Shaping a minibinder against a DipZ thioredoxin-like domain

The starting design is a helical minibinder of 69 residues, and its target is a DipZ thioredoxin-like C-terminal domain-containing protein from unclassified Nitrososphaerota, possibly just one domain of it.

Target sequence: MKQDHFYLVGQWKNFSDRMQTVSYNGTIILPYYAKDVHIVAAGSYTDIQILLDGKAIAVNDSGLDLKNGTAHISEHRLYNIVSSEQVGSHILTIIAHQGCQIYTFTFG

Starting binder: DIKEKMKRYLAIAKEKGLPNSIILTANGFLTIRDAVENGGENPEIVEKILEEMFKNVKERMKKYIEDLQ

Computed backbone of the complex, before any changes:
């Protein structure tokens, strides 16, 4: 229940294989215990903004696909969002702009 | 009113060109708060994150404003 469950805030449209933000920016709140977090996502030149534990994600925790806490989503692929040096418990906040499609999360 | 304070912080941060980390956190807070008010679920963890976001922005805004004065 607590770790590795996610909470959707805002309007999301559910498909059989993905979730898509609708007319408002959609937010995902994801408590996790891991070192790395990846997402499988797609969109049309859209962005997701990343906060960790209620603040802008630190450079040392930023995944390879983040620049200044932002990942640009277009191609349907795996995006490396969090890449911490040590495994730990955190709460990830993803603010997905309209049209962003989220398929799944993976943890390392 | 925490929401109105955050709106003011966001406006000041944008006007003064403060770091994107402040703007990102403040905008995220308002996005989540608006979504919750529009009939979304409001689990305890969502309120916890909103509290942390406000705390972080408030702390940074006070320091930055004090350093400017």

The binder lays its second and third helices across the target's strands. From helix 2, Leu24, Thr25 and Ile32 meet the target's Gln49, Leu51 and Thr27. Pro43, in a binder loop, rests on target Tyr7. From helix 3, Ile45, Val46 and Ile49 cover a largely nonpolar patch formed by the target's Tyr7, Ile29, Pro31 and Ile91, while Asn56 hydrogen-bonds to the backbone of Gly54 in a target loop.

All structures and binding effects here are predicted, not measured. Each candidate is built on the best design so far, called the template, and compared with it. Changes always refer to binder residues.

Q: Would swapping the template for the T25V, E52K candidate improve binding?

A: Yes, a large predicted improvement. Position 25 trades a hydroxyl for a methyl and moves from target Leu51 to Lys55. Lys52, like the glutamate before it, only grazes target Asp53 and Gly54, but reversing the charge may relieve repulsion from Asp53. Neither change can be credited alone, and both enter the template.

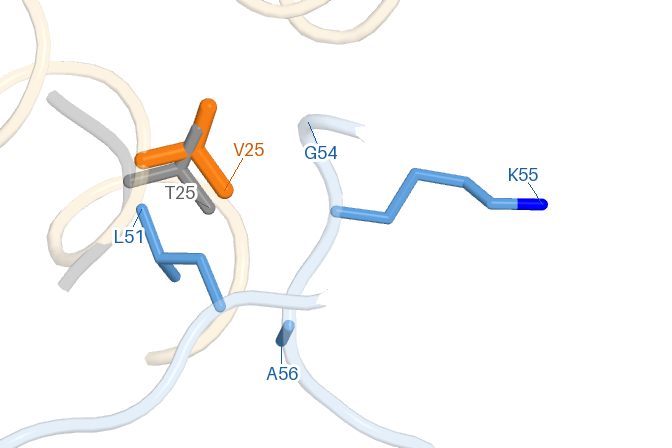
T25V near target Leu51, Gly54, Lys55 and Ala56, with the old side chain in gray, the new one in orange and target residues in blue. These views use one predicted model apiece and draw its polar contacts as dashes; only those that persist from model to model count as bonds in the text.

Q: How should I45E rank against the template?

A: Far below it in predicted binding. Ile45 sits among the target's Tyr7, Ile29, Pro31 and Ile91, while glutamate keeps only Tyr7. This greasy patch probably offers a charged group nothing in return for shedding its water.

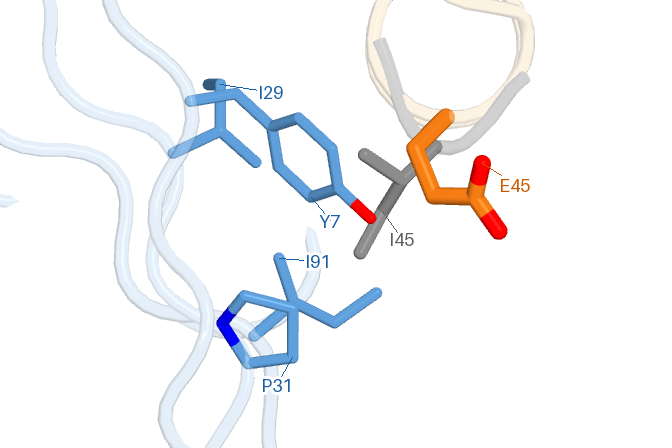
I45E beside target Tyr7, Ile29, Pro31 and Ile91.

Q: Imagine the template with A35R, I45V and I49K. How would its affinity compare?

A: Much lower predicted affinity, with no reliable placement on the target. Ala35 starts out against target Val9, and both isoleucines reach target Ile29 and Ile91. Bringing long, charged side chains to nonpolar sites while trimming position 45 plausibly spoils the fit, though the blame cannot be divided.

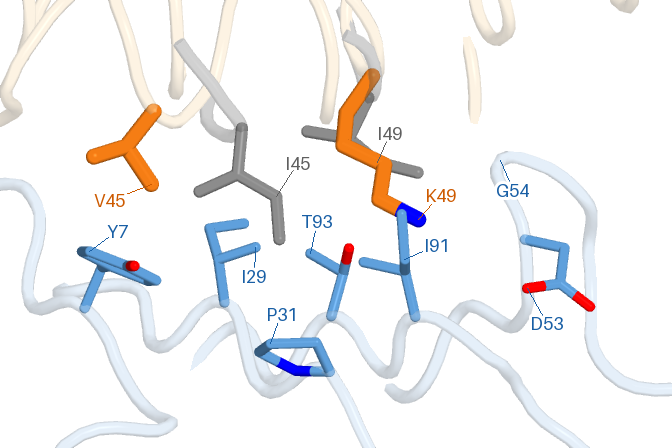
I49K and I45V laid onto the template's pose, near target Tyr7, Ile29, Asp53 and Ile91.

Q: Do S21P and V46Y compromise binding?

A: Yes, predicted binding suffers. Yet Pro21 settles against target Ala56, and Tyr46 reaches Tyr7, Val9 and Ile29 and hydrogen-bonds to the backbone of target Leu8, where valine made only light contact. Binder Ile32 does lose target Thr27, and proline may strain helix 2. Extra contacts evidently guarantee nothing.

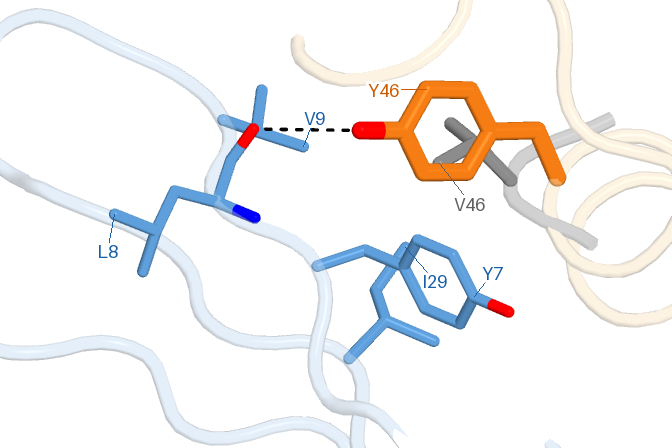
V46Y beside target Tyr7, Leu8, Val9 and Ile29.

Q: If I introduce V25A, P43L and K52E, does binding go down?

A: Yes, it drops sharply in the prediction, and the binder's position becomes uncertain. The changes shrink the side chain touching target Lys55, replace the rigid proline on target Tyr7 and return a negative charge near target Asp53. Any of these could matter.

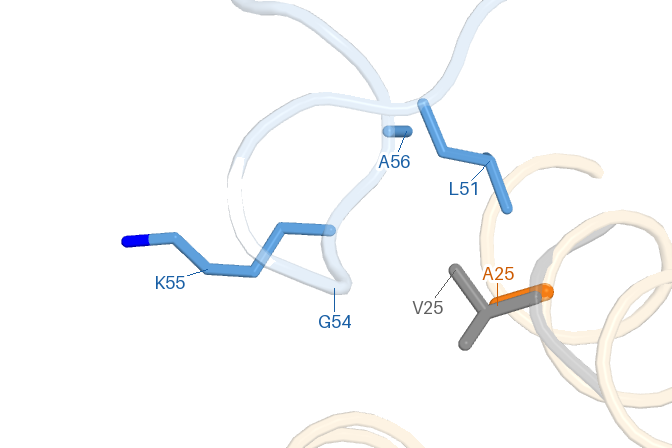
V25A laid onto the template's pose, near target Leu51, Gly54, Lys55 and Ala56.

Q: Would the I49V candidate be an upgrade?

A: No, it is predicted to be a lateral move, so the template stays. The shorter valine keeps target Ile29 but lets go of Asp53, Gly54 and Ile91. Binder Val46 and Met53 pick up target Val9 and Leu51, which may compensate.

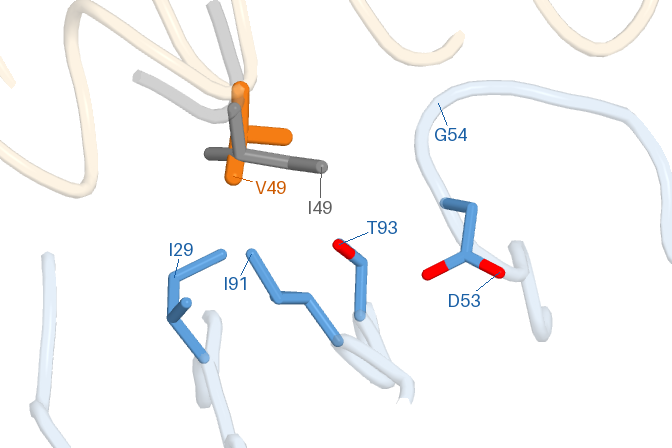
I49V near target Ile29, Asp53, Gly54 and Ile91.

Q: Where does G28A rank against the template?

A: Above it in predicted binding. Gly28, in helix 2, just skims target Ile95. Alanine lightly touches Leu51 as well, and binder Met53 gains target Thr93. The methyl may fill a small nonpolar gap, and alanine also favors a helix more than glycine does. G28A is carried forward.

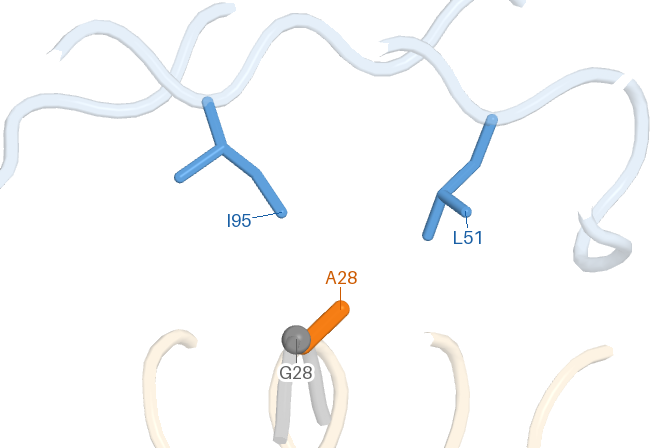
G28A beside target Leu51 and Ile95.

Q: Picture a version differing only by S21M and I45L. How would its affinity compare?

A: It is expected to be far lower, and no dependable bound arrangement emerges. Ser21 lies at the fringe near target Ala56, and Ile45 rests on target Tyr7 and Ile91. Leucine is just as greasy but branches differently, so shape may matter, or the bulkier Met21 may be responsible.

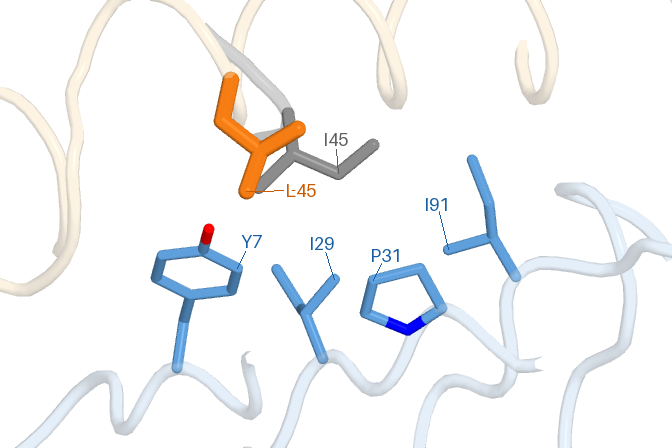
I45L laid onto the template's pose, near target Tyr7, Ile29, Pro31 and Ile91.

Q: Does the pair K48E and N56Q compromise binding?

A: Yes, the model has it weakening. Lys48 leans on target Ile91, presumably through its hydrocarbon stem, and the shorter glutamate makes no lasting contact. Gln56 touches target Lys55 as asparagine does. Binder Val46 and Ile49 also slip off target Ile29, although Ile45 gains it.

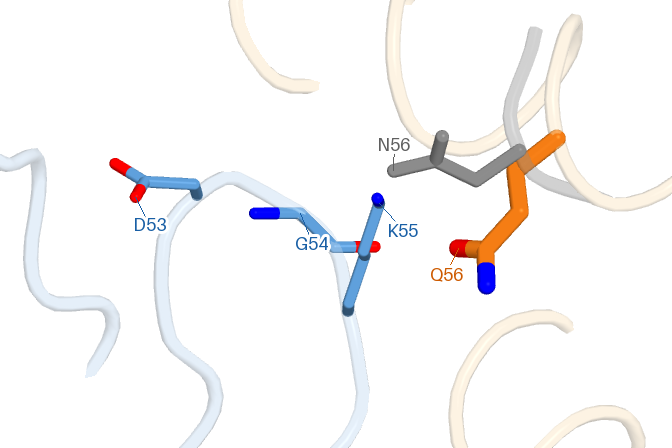
N56Q beside target Asp53, Gly54 and Lys55.

Q: If I introduce P43Q and N56Q, does binding go down?

A: Yes, predicted binding falls. Gln43 still meets target Tyr7 and Gln56 still meets Lys55, but binder Lys48 loses target Ile91 and Ile49 loses Ile29. A looser loop or an overlong amide could unsettle helix 3. N56Q is now common to two setbacks, though never tested alone.

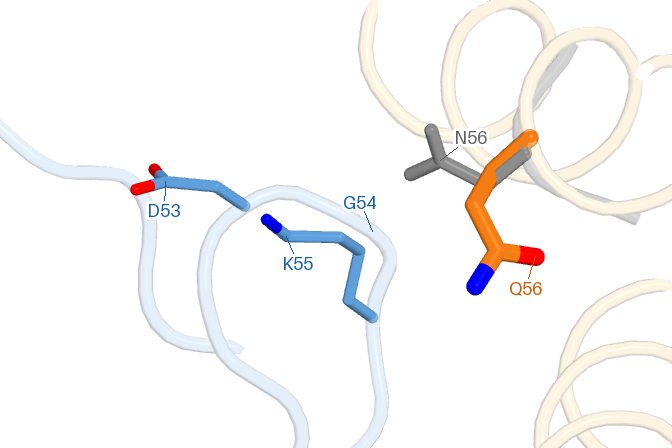
N56Q, from the candidate with P43Q, near target Asp53, Gly54 and Lys55.

Q: Would switching to the I45M, I49V candidate improve binding?

A: Yes, a predicted improvement. Met45 holds target Tyr7 and Ile91 and adds Pro31, while Val49 keeps Ile29 and Ile91 and releases Asp53. Binder Val25 and Ala28 also settle onto target Leu51. Since I49V was neutral on an earlier template, the flexible methionine is the likelier contributor, though the two may cooperate. Both join the template.

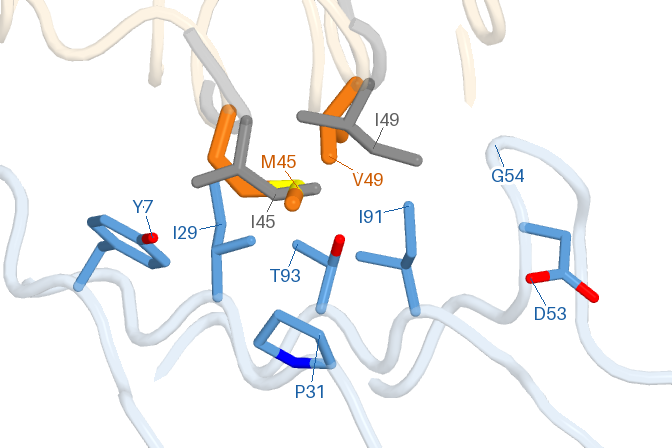
I45M and I49V among target Tyr7, Ile29, Pro31 and Ile91.

Q: How should P43K with K52A rank?

A: Far below the template in the prediction, without a trustworthy docked structure. The proline on target Tyr7 becomes a floppy, charged residue, and alanine is probably too short to reach target Asp53 as Lys52 does. Their effects cannot be separated.

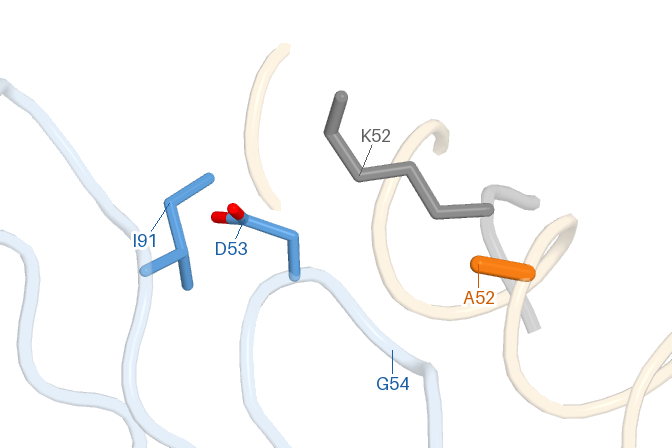
K52A near target Asp53, Gly54 and Ile91.

Q: Imagine the template with L24I and M45Y. What happens to affinity?

A: Computed affinity is much lower. Ile24 only brushes target Gln49, where leucine sat firmly, and Tyr45 keeps Tyr7 but loses Pro31 and Ile91. Binder Lys48, Lys52 and Asn56 lose their contacts too, suggesting that the stiff ring may prop helix 3 away.

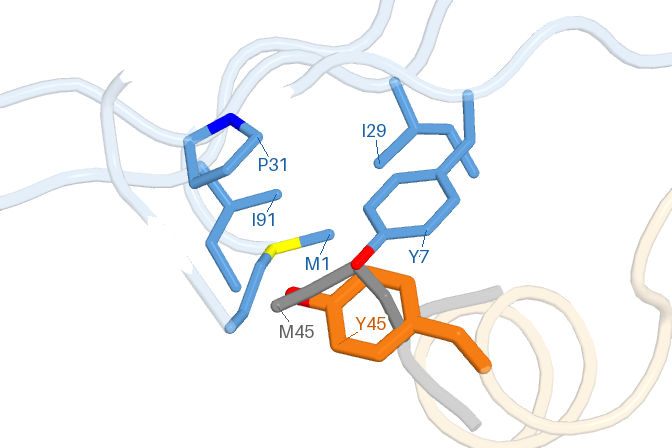
M45Y near target Tyr7, Ile29, Pro31 and Ile91.

Q: Do L24N and K52Q compromise binding?

A: Yes, severely, by prediction. Asn24 trades leucine's nonpolar contact with target Gln49 for hydrogen bonds to Gln49 and His97, and position 52 moves from target Asp53 to Gly54. The whole binder shifts, with Val25, Ala28 and Ile32 leaving their former partners. The new bonds apparently do not repay what is lost.

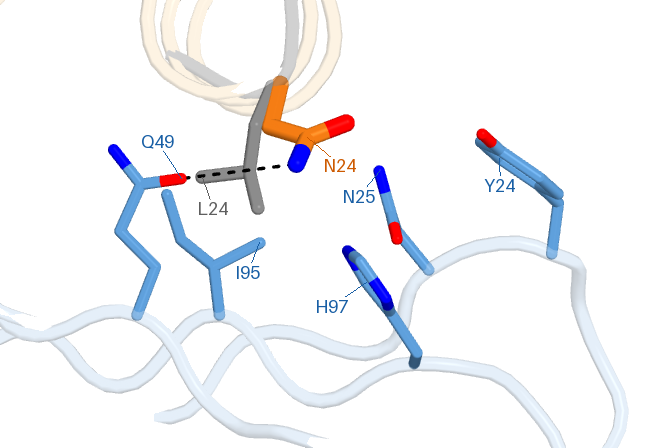
L24N near target Asn25, Gln49, Ile95 and His97, with the template laid onto the new pose.

Q: If I introduce K52M, R60E and E66P, does binding go down?

A: No, it is predicted to go up. Met52 lies against target Asp53 as lysine did, so a positive charge seems unnecessary there. Binder Asn56 gains hydrogen bonds to the backbone of target Asp53 and Gly54, while Val49 loses Ile91. Positions 60 and 66 have no persistent target contact before or after, so contacts cannot explain any part they play. All three changes are kept.

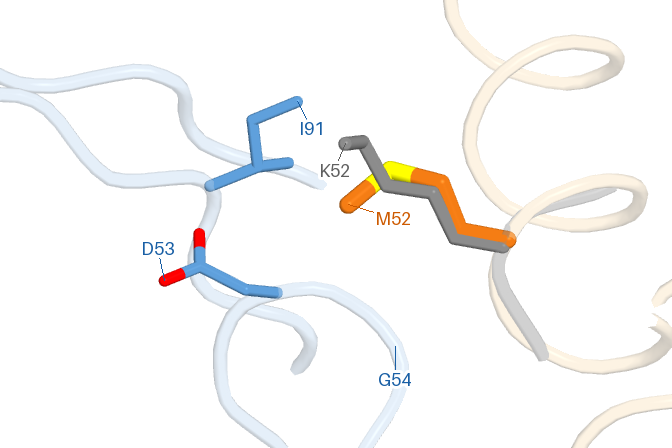
K52M beside target Asp53, Gly54 and Ile91.

Q: Would L24M improve on the template?

A: No, predicted binding is about level, and leucine stays. Met24 keeps target Gln49 but gives up Leu51, while binder Val25 gains target Ala56. The site seems to tolerate another nonpolar side chain of similar size.

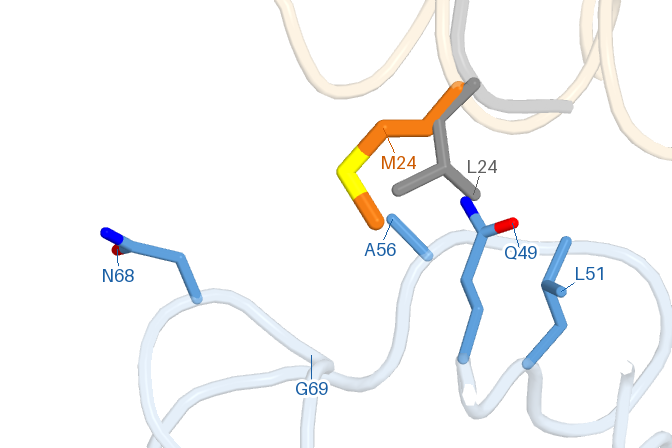
L24M near target Gln49, Leu51, Ala56 and Asn68.

The best design overall carries T25V, G28A, I45M, I49V, E52M, R60E and E66P. It is predicted to bind far better than the start, with a confidently modelled interface.

Final binder: DIKEKMKRYLAIAKEKGLPNSIILVANAFLTIRDAVENGGENPEMVEKVLEMMFKNVKEEMKKYIPDLQ

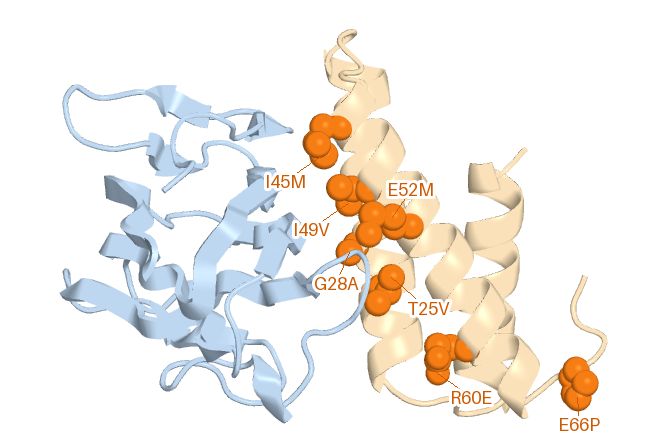
The final complex, with the target in pale blue, the binder in pale orange and side chains that differ from the start as orange spheres.

So what does this target want? Over its Tyr7, Ile29, Pro31 and Ile91 patch, the predictions favor well-fitted nonpolar side chains: methionine at binder position 45, valine at 46 and valine or isoleucine at 49, with Pro43 and Lys48 at the rim. Around target Gln49 and Leu51, they favor leucine or methionine at 24, valine at 25 and alanine at 28. Along the target loop from Asp53 to Lys55, they favor a long side chain at 52, methionine or lysine, and asparagine at 56 to bond with the backbone.

The clearest thing to avoid is a negative charge at binder position 45. On weaker evidence, from changes made together, the predictions also disfavor tyrosine at 45 or 46, lysine at 49, a polar residue at 24, an acid at 48 or 52, lengthening Asn56 and replacing Pro43.